# Substitutions in a minibinder against a HicA family toxin

## The starting design and its pose

The starting design is a helical minibinder of 64 residues that rests its second and third helices against the target, a HicA family toxin of a type II toxin-antitoxin system from the DPANN group. All structures and binding effects described here are computed predictions, and experiments might show otherwise.

Target sequence: MSGKKTRDGLDLNRILCVAQEMGVEIRTGGKHPYNLNYKGMRPCPIATSTHAKKMVVPWMAEATGLERTNLYQAIRRGYLN

Starting binder sequence: MSKTQRKAIRAAKRRLRKEGPYVFGSPPDMLEWIKETFGLSDEEAHDAFDVVYDEMEELIAALQ

Backbone model:
């Protein structure tokens, strides 16, 4: 069963799984279906209109210090480790 | 793309070129600036952001 995808075709559920693994808080019920939260950073929106490679991946890299390429591939496979 | 979206893109690109590729901060900060400054809907702002982000990344690449 397919889930919802971002504008650039990344699975929303997989993004959330990687975020959870990294200790990023996931909030719902705001202006967007999901927002990623990390202390000291502006919340990152995730919706089907979001281009994850341009919005989410750079945000996650800033939050964790991990390389953008590694994060992108982790999202594609659905897990970090 | 709407006239307002095009105006937002031009304005954002102008700031990037004059003040540097980090002027807006993180991608969500840039999205918020585009959306709030020009009164765009969420979807309109994401569309404009897509275009502006490519310019930002080109400018970053040029610094290296």

On binder helix 2, P27 lies against target M55 and P58, while P28 nestles among target R42, C44, P45, M55 and W59. Binder L31 also meets target M55. Beside this largely nonpolar patch, binder D29 and E32 flank target R42, with D29 forming a salt bridge.

Helix 3 presents a more polar face. Binder D42 hydrogen bonds to target H32, H46 lies along target S49 and T50, and D50 engages target H51. The binder's F49 and Y53 both rest against target K54. Its acidic residues pair with the target's basic ones: D47 and D50 with R7, D54 with K54, and E57 with R68.

Each round alters the working design, meaning the best design so far, which is initially the starting sequence.

## The periphery and the start of helix 3

Round 1 introduces K7L/E36T, and the predicted affinity conferred by this pair exceeds that of the working design. Neither binder position, 7 on helix 1 or 36 on helix 2, holds a lasting contact with the target before or after the change. The one new feature is that binder K35 comes near target K31, a pairing of like charges that would not be expected to help. The contacts therefore do not explain the gain. Both substitutions are carried forward.

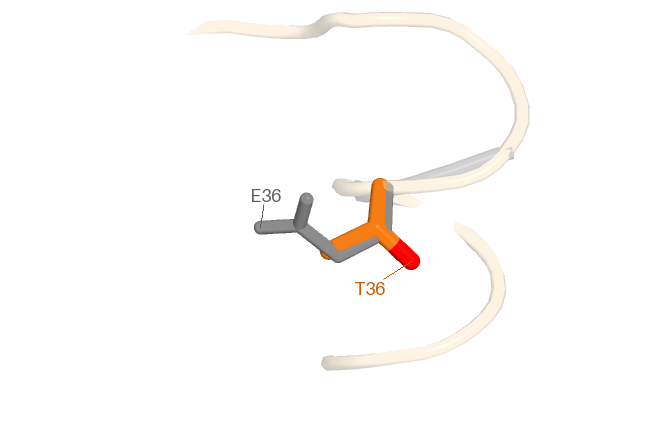
Binder substitution E36T, with the old side chain in gray and the new one in orange; target residues, blue in the close-ups, are too distant to be drawn here. Each close-up shows one of several predicted models, with close polar atoms joined by dashes; only those that persist from model to model count as bonds in the text.

Round 2 concerns the D42A/H46A variant, and the computed verdict is a severely impaired binder. In the working design, binder D42 leans on target H32, and binder H46 lies against target S49 and T50, hydrogen bonding to the latter. A42 makes no persistent contact, and A46 only grazes target R7 and S49. Alanine offers neither the reach nor the polar groups of the original side chains, which probably loosens this end of helix 3, although the loss cannot be divided between the two positions. The pair is discarded.

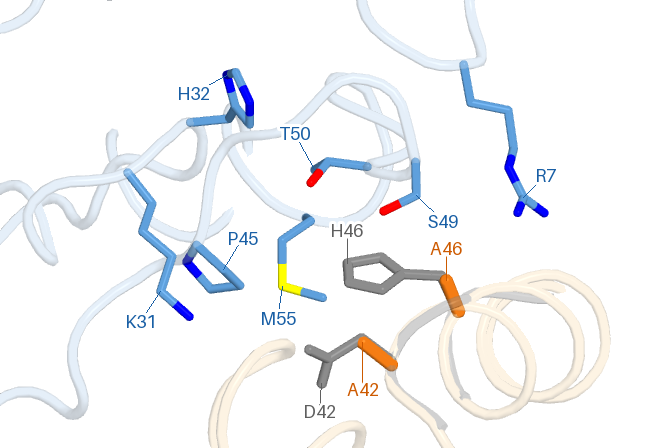
Binder substitutions D42A/H46A, shown with target residues including R7, H32, S49 and T50.

## The proline pair and the face of helix 3

In round 3, given P28F/H46N, modelled binding to the target drops steeply. Binder P28 ordinarily fits among target R42, P43, C44, P45, M55 and W59, while H46 holds target S49 and T50. The variant cannot be placed reliably on the target, so its new contacts are unknown. Phenylalanine may be too large for a recess that suits the compact proline ring, and asparagine may not reproduce the packing of histidine. The working design stands.

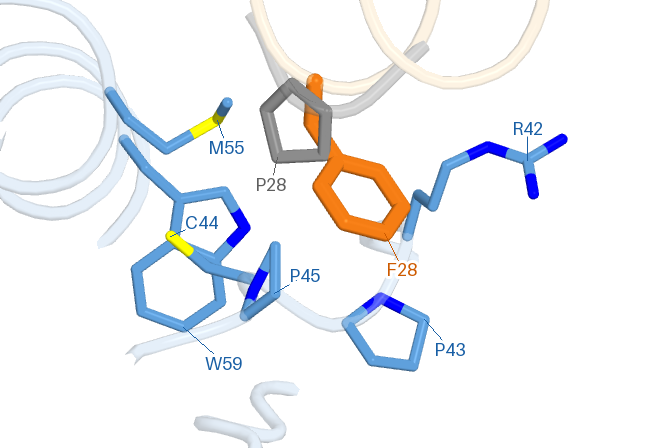
Binder substitution P28F, overlaid on the earlier pose, with target R42, P43, C44, P45, M55 and W59.

According to the prediction for round 4, the D50N/E57Y variant binds the target far worse than the working design. Binder D50 forms a salt bridge with target R7, presses against target H51 and has a backbone hydrogen bond with target K54. Binder E57 pairs with target R68. No dependable pose emerges for the variant. Asparagine keeps roughly the shape of aspartate without its charge, and tyrosine replaces another carboxylate with a neutral ring, so weaker attraction to the target's arginines is a plausible cause. Neither substitution is kept.

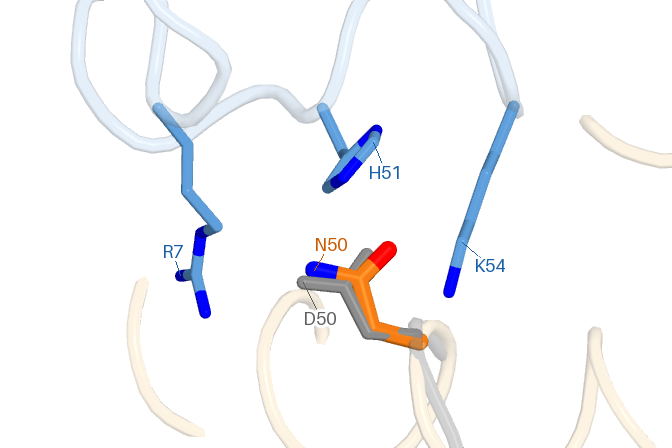
Binder substitution D50N, superimposed on the earlier pose, with target R7, H51 and K54.

Bearing the H46N/D50A substitutions of round 5, the binder is expected to bind the target much less strongly. These positions lie one turn apart on helix 3 and together cover target S49, T50 and H51, with D50 also reaching target R7 and K54. The variant's position on the target is uncertain, but alanine cannot form a salt bridge, and asparagine offers less surface than histidine. Either could weaken the hold on this target loop. H46 and D50 stay in place.

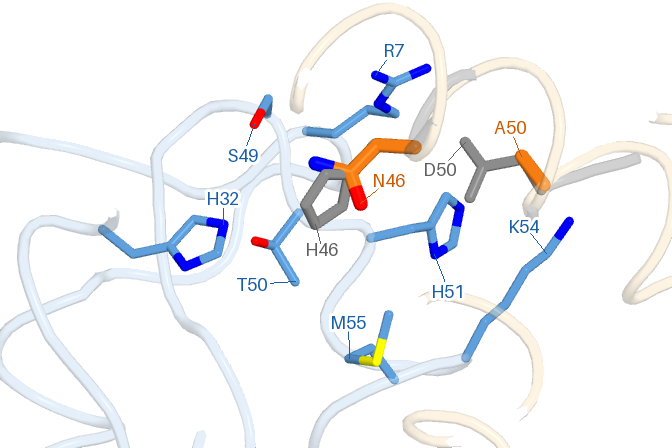
Binder substitutions H46N/D50A, laid onto the earlier pose, with target residues including R7, S49, T50, H51 and K54.

In round 6, the computed affinity conferred by P27E/P28V trails that of the working design by a wide margin. Binder P27 normally covers target M55 and P58, next to the recess occupied by P28, and the variant has no trustworthy binding geometry. Glutamate would bring a charge to a nonpolar surface. Valine is hydrophobic but lacks the ring that restricts proline's backbone, so the pair may also alter the shape of the start of helix 2. Both prolines are retained.

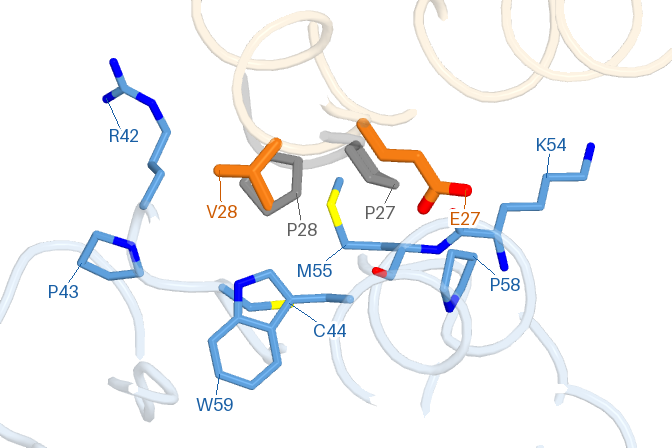
Binder substitutions P27E/P28V, overlaid on the earlier pose, with target residues including R42, C44, M55, P58 and W59.

Round 7 examines the P27W/Y53K variant, for which the predicted verdict is a greatly impaired binder. Binder P27 and Y53 approach target P58 from different helices, and Y53 also lies along target K54 and hydrogen bonds to target R68. The new side chains cannot be located with confidence. Tryptophan may crowd the space that proline fills, while lysine would give up the aromatic surface and put a positive charge near basic target residues. The variant is set aside.

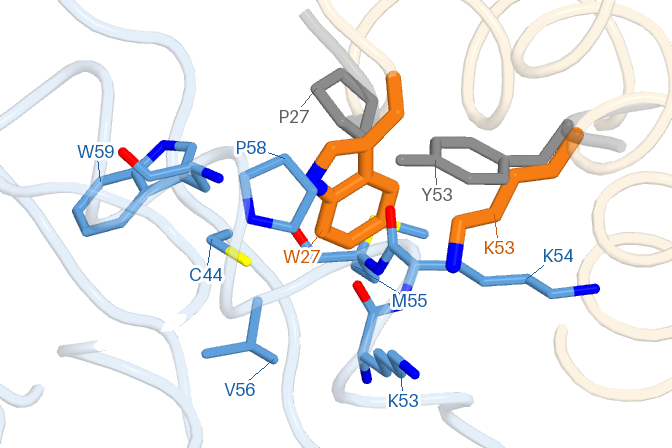
Binder substitutions P27W/Y53K, superimposed on the earlier pose, with target residues including K54, M55, P58 and W59.

## Around target R42 and M55

In round 8, given R15L/E32Y, predicted binding rises. Binder position 15, on helix 1, has no sustained contact with the target as either arginine or leucine. At binder position 32, tyrosine rests against target R42, as glutamate does in the preceding design, and its ring may offer the arginine a broader surface. Elsewhere, binder D50 gains packing and a salt bridge with target K54. These changes could contribute, but neither substitution is tested alone. Both join K7L/E36T in the working design.

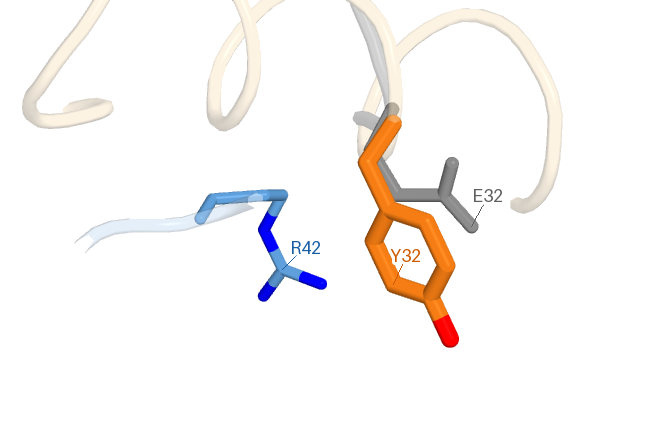
Binder substitution E32Y beside target R42.

The prediction for round 9 has the D29E/F49M variant binding far worse than the working design. Binder D29 lies against target R42 and forms a salt bridge with it, while binder F49 sits on target K54 and M55. Although both substitutions are chemically mild, the variant finds no reliable pose. Glutamate preserves the charge but moves it outward by a methylene group, and methionine trades a flat ring for a flexible chain. Shape may thus matter at one or both sites. The pair is not adopted.

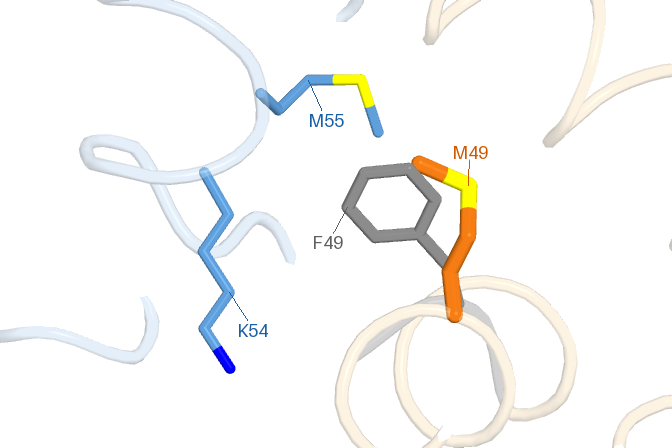
Binder substitution F49M, laid onto the earlier pose, with target K54 and M55.

Carrying D47E/F49M in round 10, the binder is modelled as binding much less strongly. Binder D47 normally pairs with target R7, and the F49 ring is again removed from target K54 and M55. The resulting complex is too uncertain for contacts to be assigned. The recurrence of F49M casts suspicion on the loss of the ring, but each time it accompanies the lengthening of a salt-bridging aspartate, so its own effect is unresolved. The working design is unchanged.

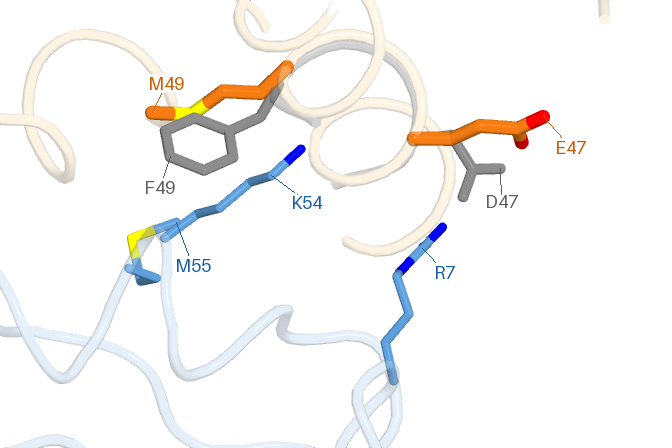
Binder substitutions D47E/F49M, overlaid on the earlier pose, with target R7, K54 and M55.

In round 11, the expected affinity conferred by L31I/F49Y falls far short of that of the working design. Binder L31 and F49 both touch target M55, and no convincing placement is obtained once they are changed. Isoleucine branches closer to the backbone than leucine, and tyrosine adds a hydroxyl that may be hard to accommodate. Keeping an aliphatic residue and an aromatic one at these sites is apparently not sufficient. Neither substitution is carried forward.

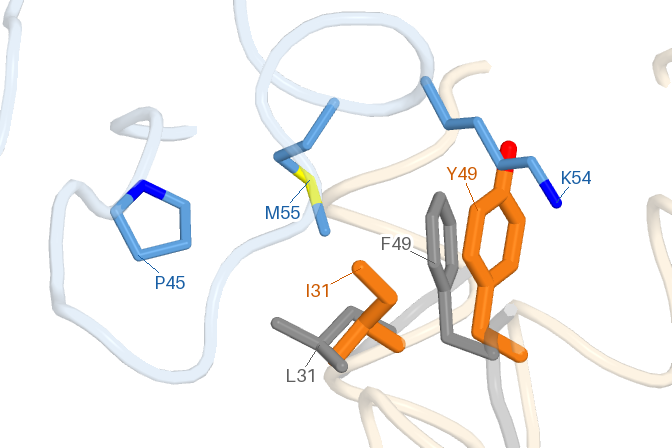
Binder substitutions L31I/F49Y, superimposed on the earlier pose, with target P45, K54 and M55.

Round 12 takes up the P28Q/H46N variant, and the modelled verdict is a heavily impaired binder. In the working design, P28 occupies its recess by target M55 and W59, and H46 still lies against target S49 and T50, now without the hydrogen bond. The variant's contacts cannot be established. Glutamine would put a polar amide in largely nonpolar surroundings. H46N is also a candidate, since every variant containing it fares poorly, though always alongside another interface substitution. The pair is rejected.

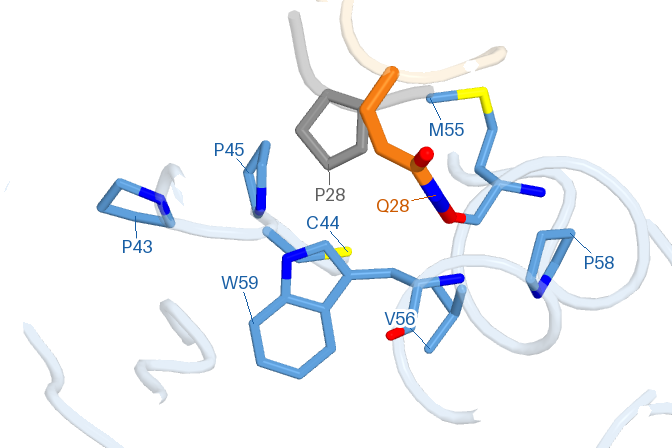
Binder substitution P28Q, with target residues including P43, C44, P45, M55 and W59.

## The interface rim and helix 2

In round 13, given G25P/E43L, computed binding increases. Binder G25, in the loop before helix 2, has no stable target contact, whereas P25 just brushes target E62. Binder E43 lightly touches target R7, and L43 makes similarly faint contact with target R7 and S49. Such marginal contacts explain little, although proline might stiffen the loop leading into P27 and P28. Both substitutions enter the working design.

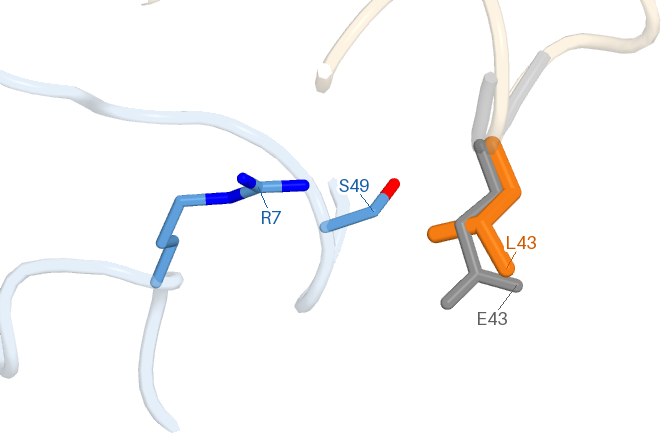
Binder substitution E43L near target R7 and S49.

According to the prediction for round 14, the L31W/L43E variant binds about as well as the working design. Binder W31 keeps the contact that leucine makes with target M55 and extends to target P45, while the restored E43 hydrogen bonds to target S49. Binder H46 also gains contact with target P45. Against this, binder P28 loses target P43, and binder Y53 loses its hydrogen bond to target R68. The gains and losses may offset each other. Position 31 appears to have room for a larger side chain in this setting, but the working design keeps L31 and L43.

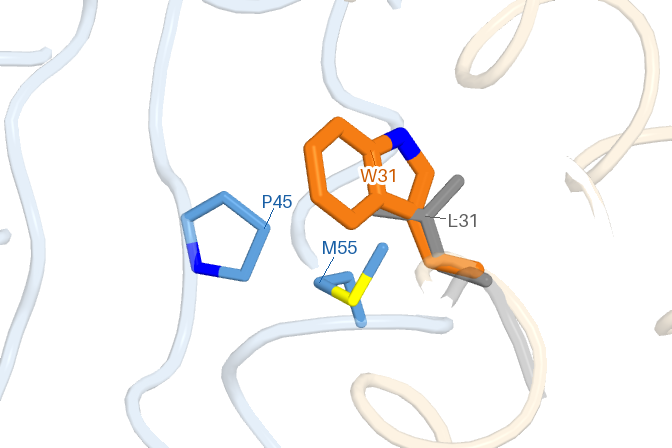
Binder substitution L31W with target P45 and M55.

Bearing P28K/D29K in round 15, the binder is predicted to bind far less strongly. The substitutions remove both the proline that fills the target's recess and the aspartate that pairs with target R42, and no well-defined complex results. A lysine at 28 would probably be costly to bury, and one at 29 would be expected to repel the arginine. Both are discarded.

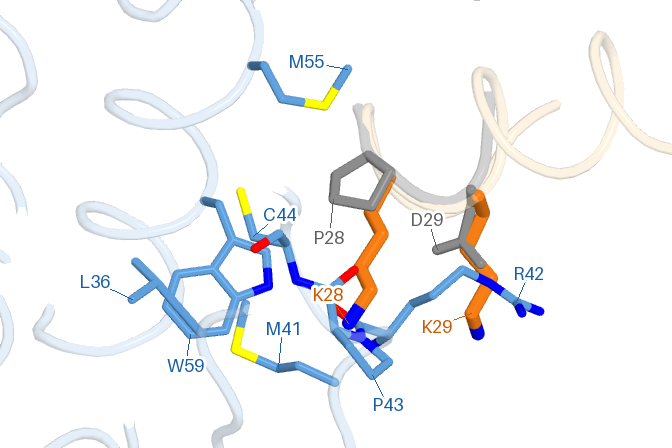
Binder substitutions P28K/D29K, laid onto the earlier pose, with target residues including R42, P43, C44, M55 and W59.

In round 16, the modelled affinity conferred by P27V/E57Q lags far behind that of the working design. Binder P27 otherwise rests on target M55 and P58, and E57 forms a salt bridge with target R68. How the variant sits is unresolved. Valine preserves nonpolar character without proline's backbone constraint, and glutamine preserves size without glutamate's charge, so either missing property could account for the loss. The working design is retained.

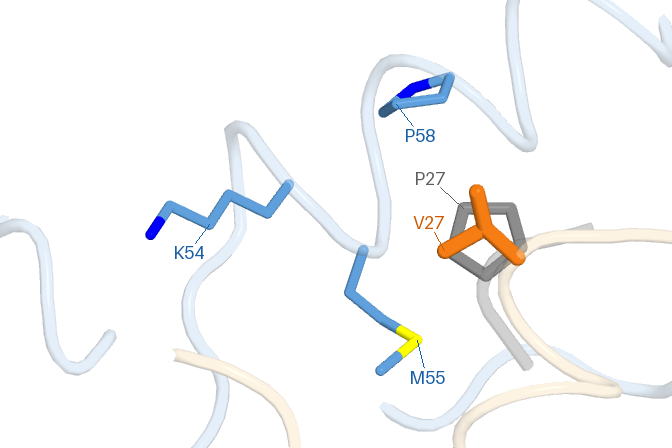
Binder substitution P27V, overlaid on the earlier pose, with target K54, M55 and P58.

## The whole interface

The best design overall carries K7L/R15L/G25P/E32Y/E36T/E43L, accumulated in rounds 1, 8 and 13. It is predicted to bind far better than the starting design, and its interface is modelled with confidence.

Final binder sequence: MSKTQRLAIRAAKRLLRKEGPYVFPSPPDMLYWIKTTFGLSDLEAHDAFDVVYDEMEELIAALQ

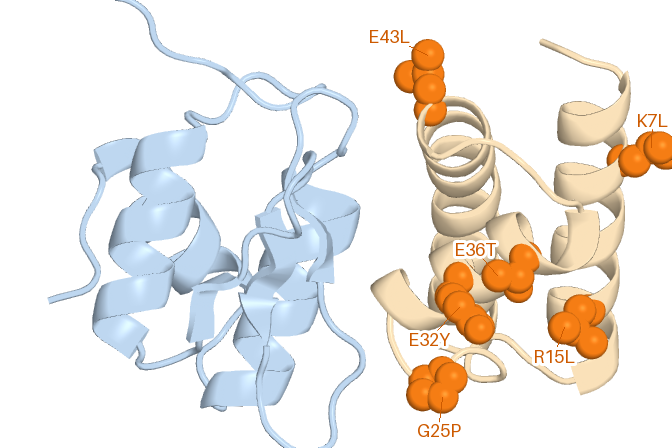
The whole final complex, with the target in pale blue, the binder in pale orange and the side chains that differ from the start as orange spheres.

The predictions favor a binder that fits closely over the nonpolar patch around target M55, P58 and W59. This means compact, rigid prolines at binder positions 27 and 28, phenylalanine at 49, and a hydrophobic residue at 31, where leucine serves and tryptophan is tolerated alongside L43E. Around that core, they favor acids facing the target's basic residues: binder D29 for target R42, D47 and D50 for target R7, D50 and the untested D54 for target K54, and E57 for target R68. Binder H46 against target S49 and T50, and Y53 against target K54 and R68, complete the surface.

Because substitutions come in pairs, these preferences for single positions remain inferences. The predictions argue against replacing the prolines, neutralizing or reversing the salt-bridging acids, trimming H46, or putting lysine at 28, 29 or 53, and even conservative pairs involving F49 fare badly. They favor preserving the central contacts and varying the rim and the positions away from the target, where each beneficial pair replaces at least one charged side chain with an uncharged one.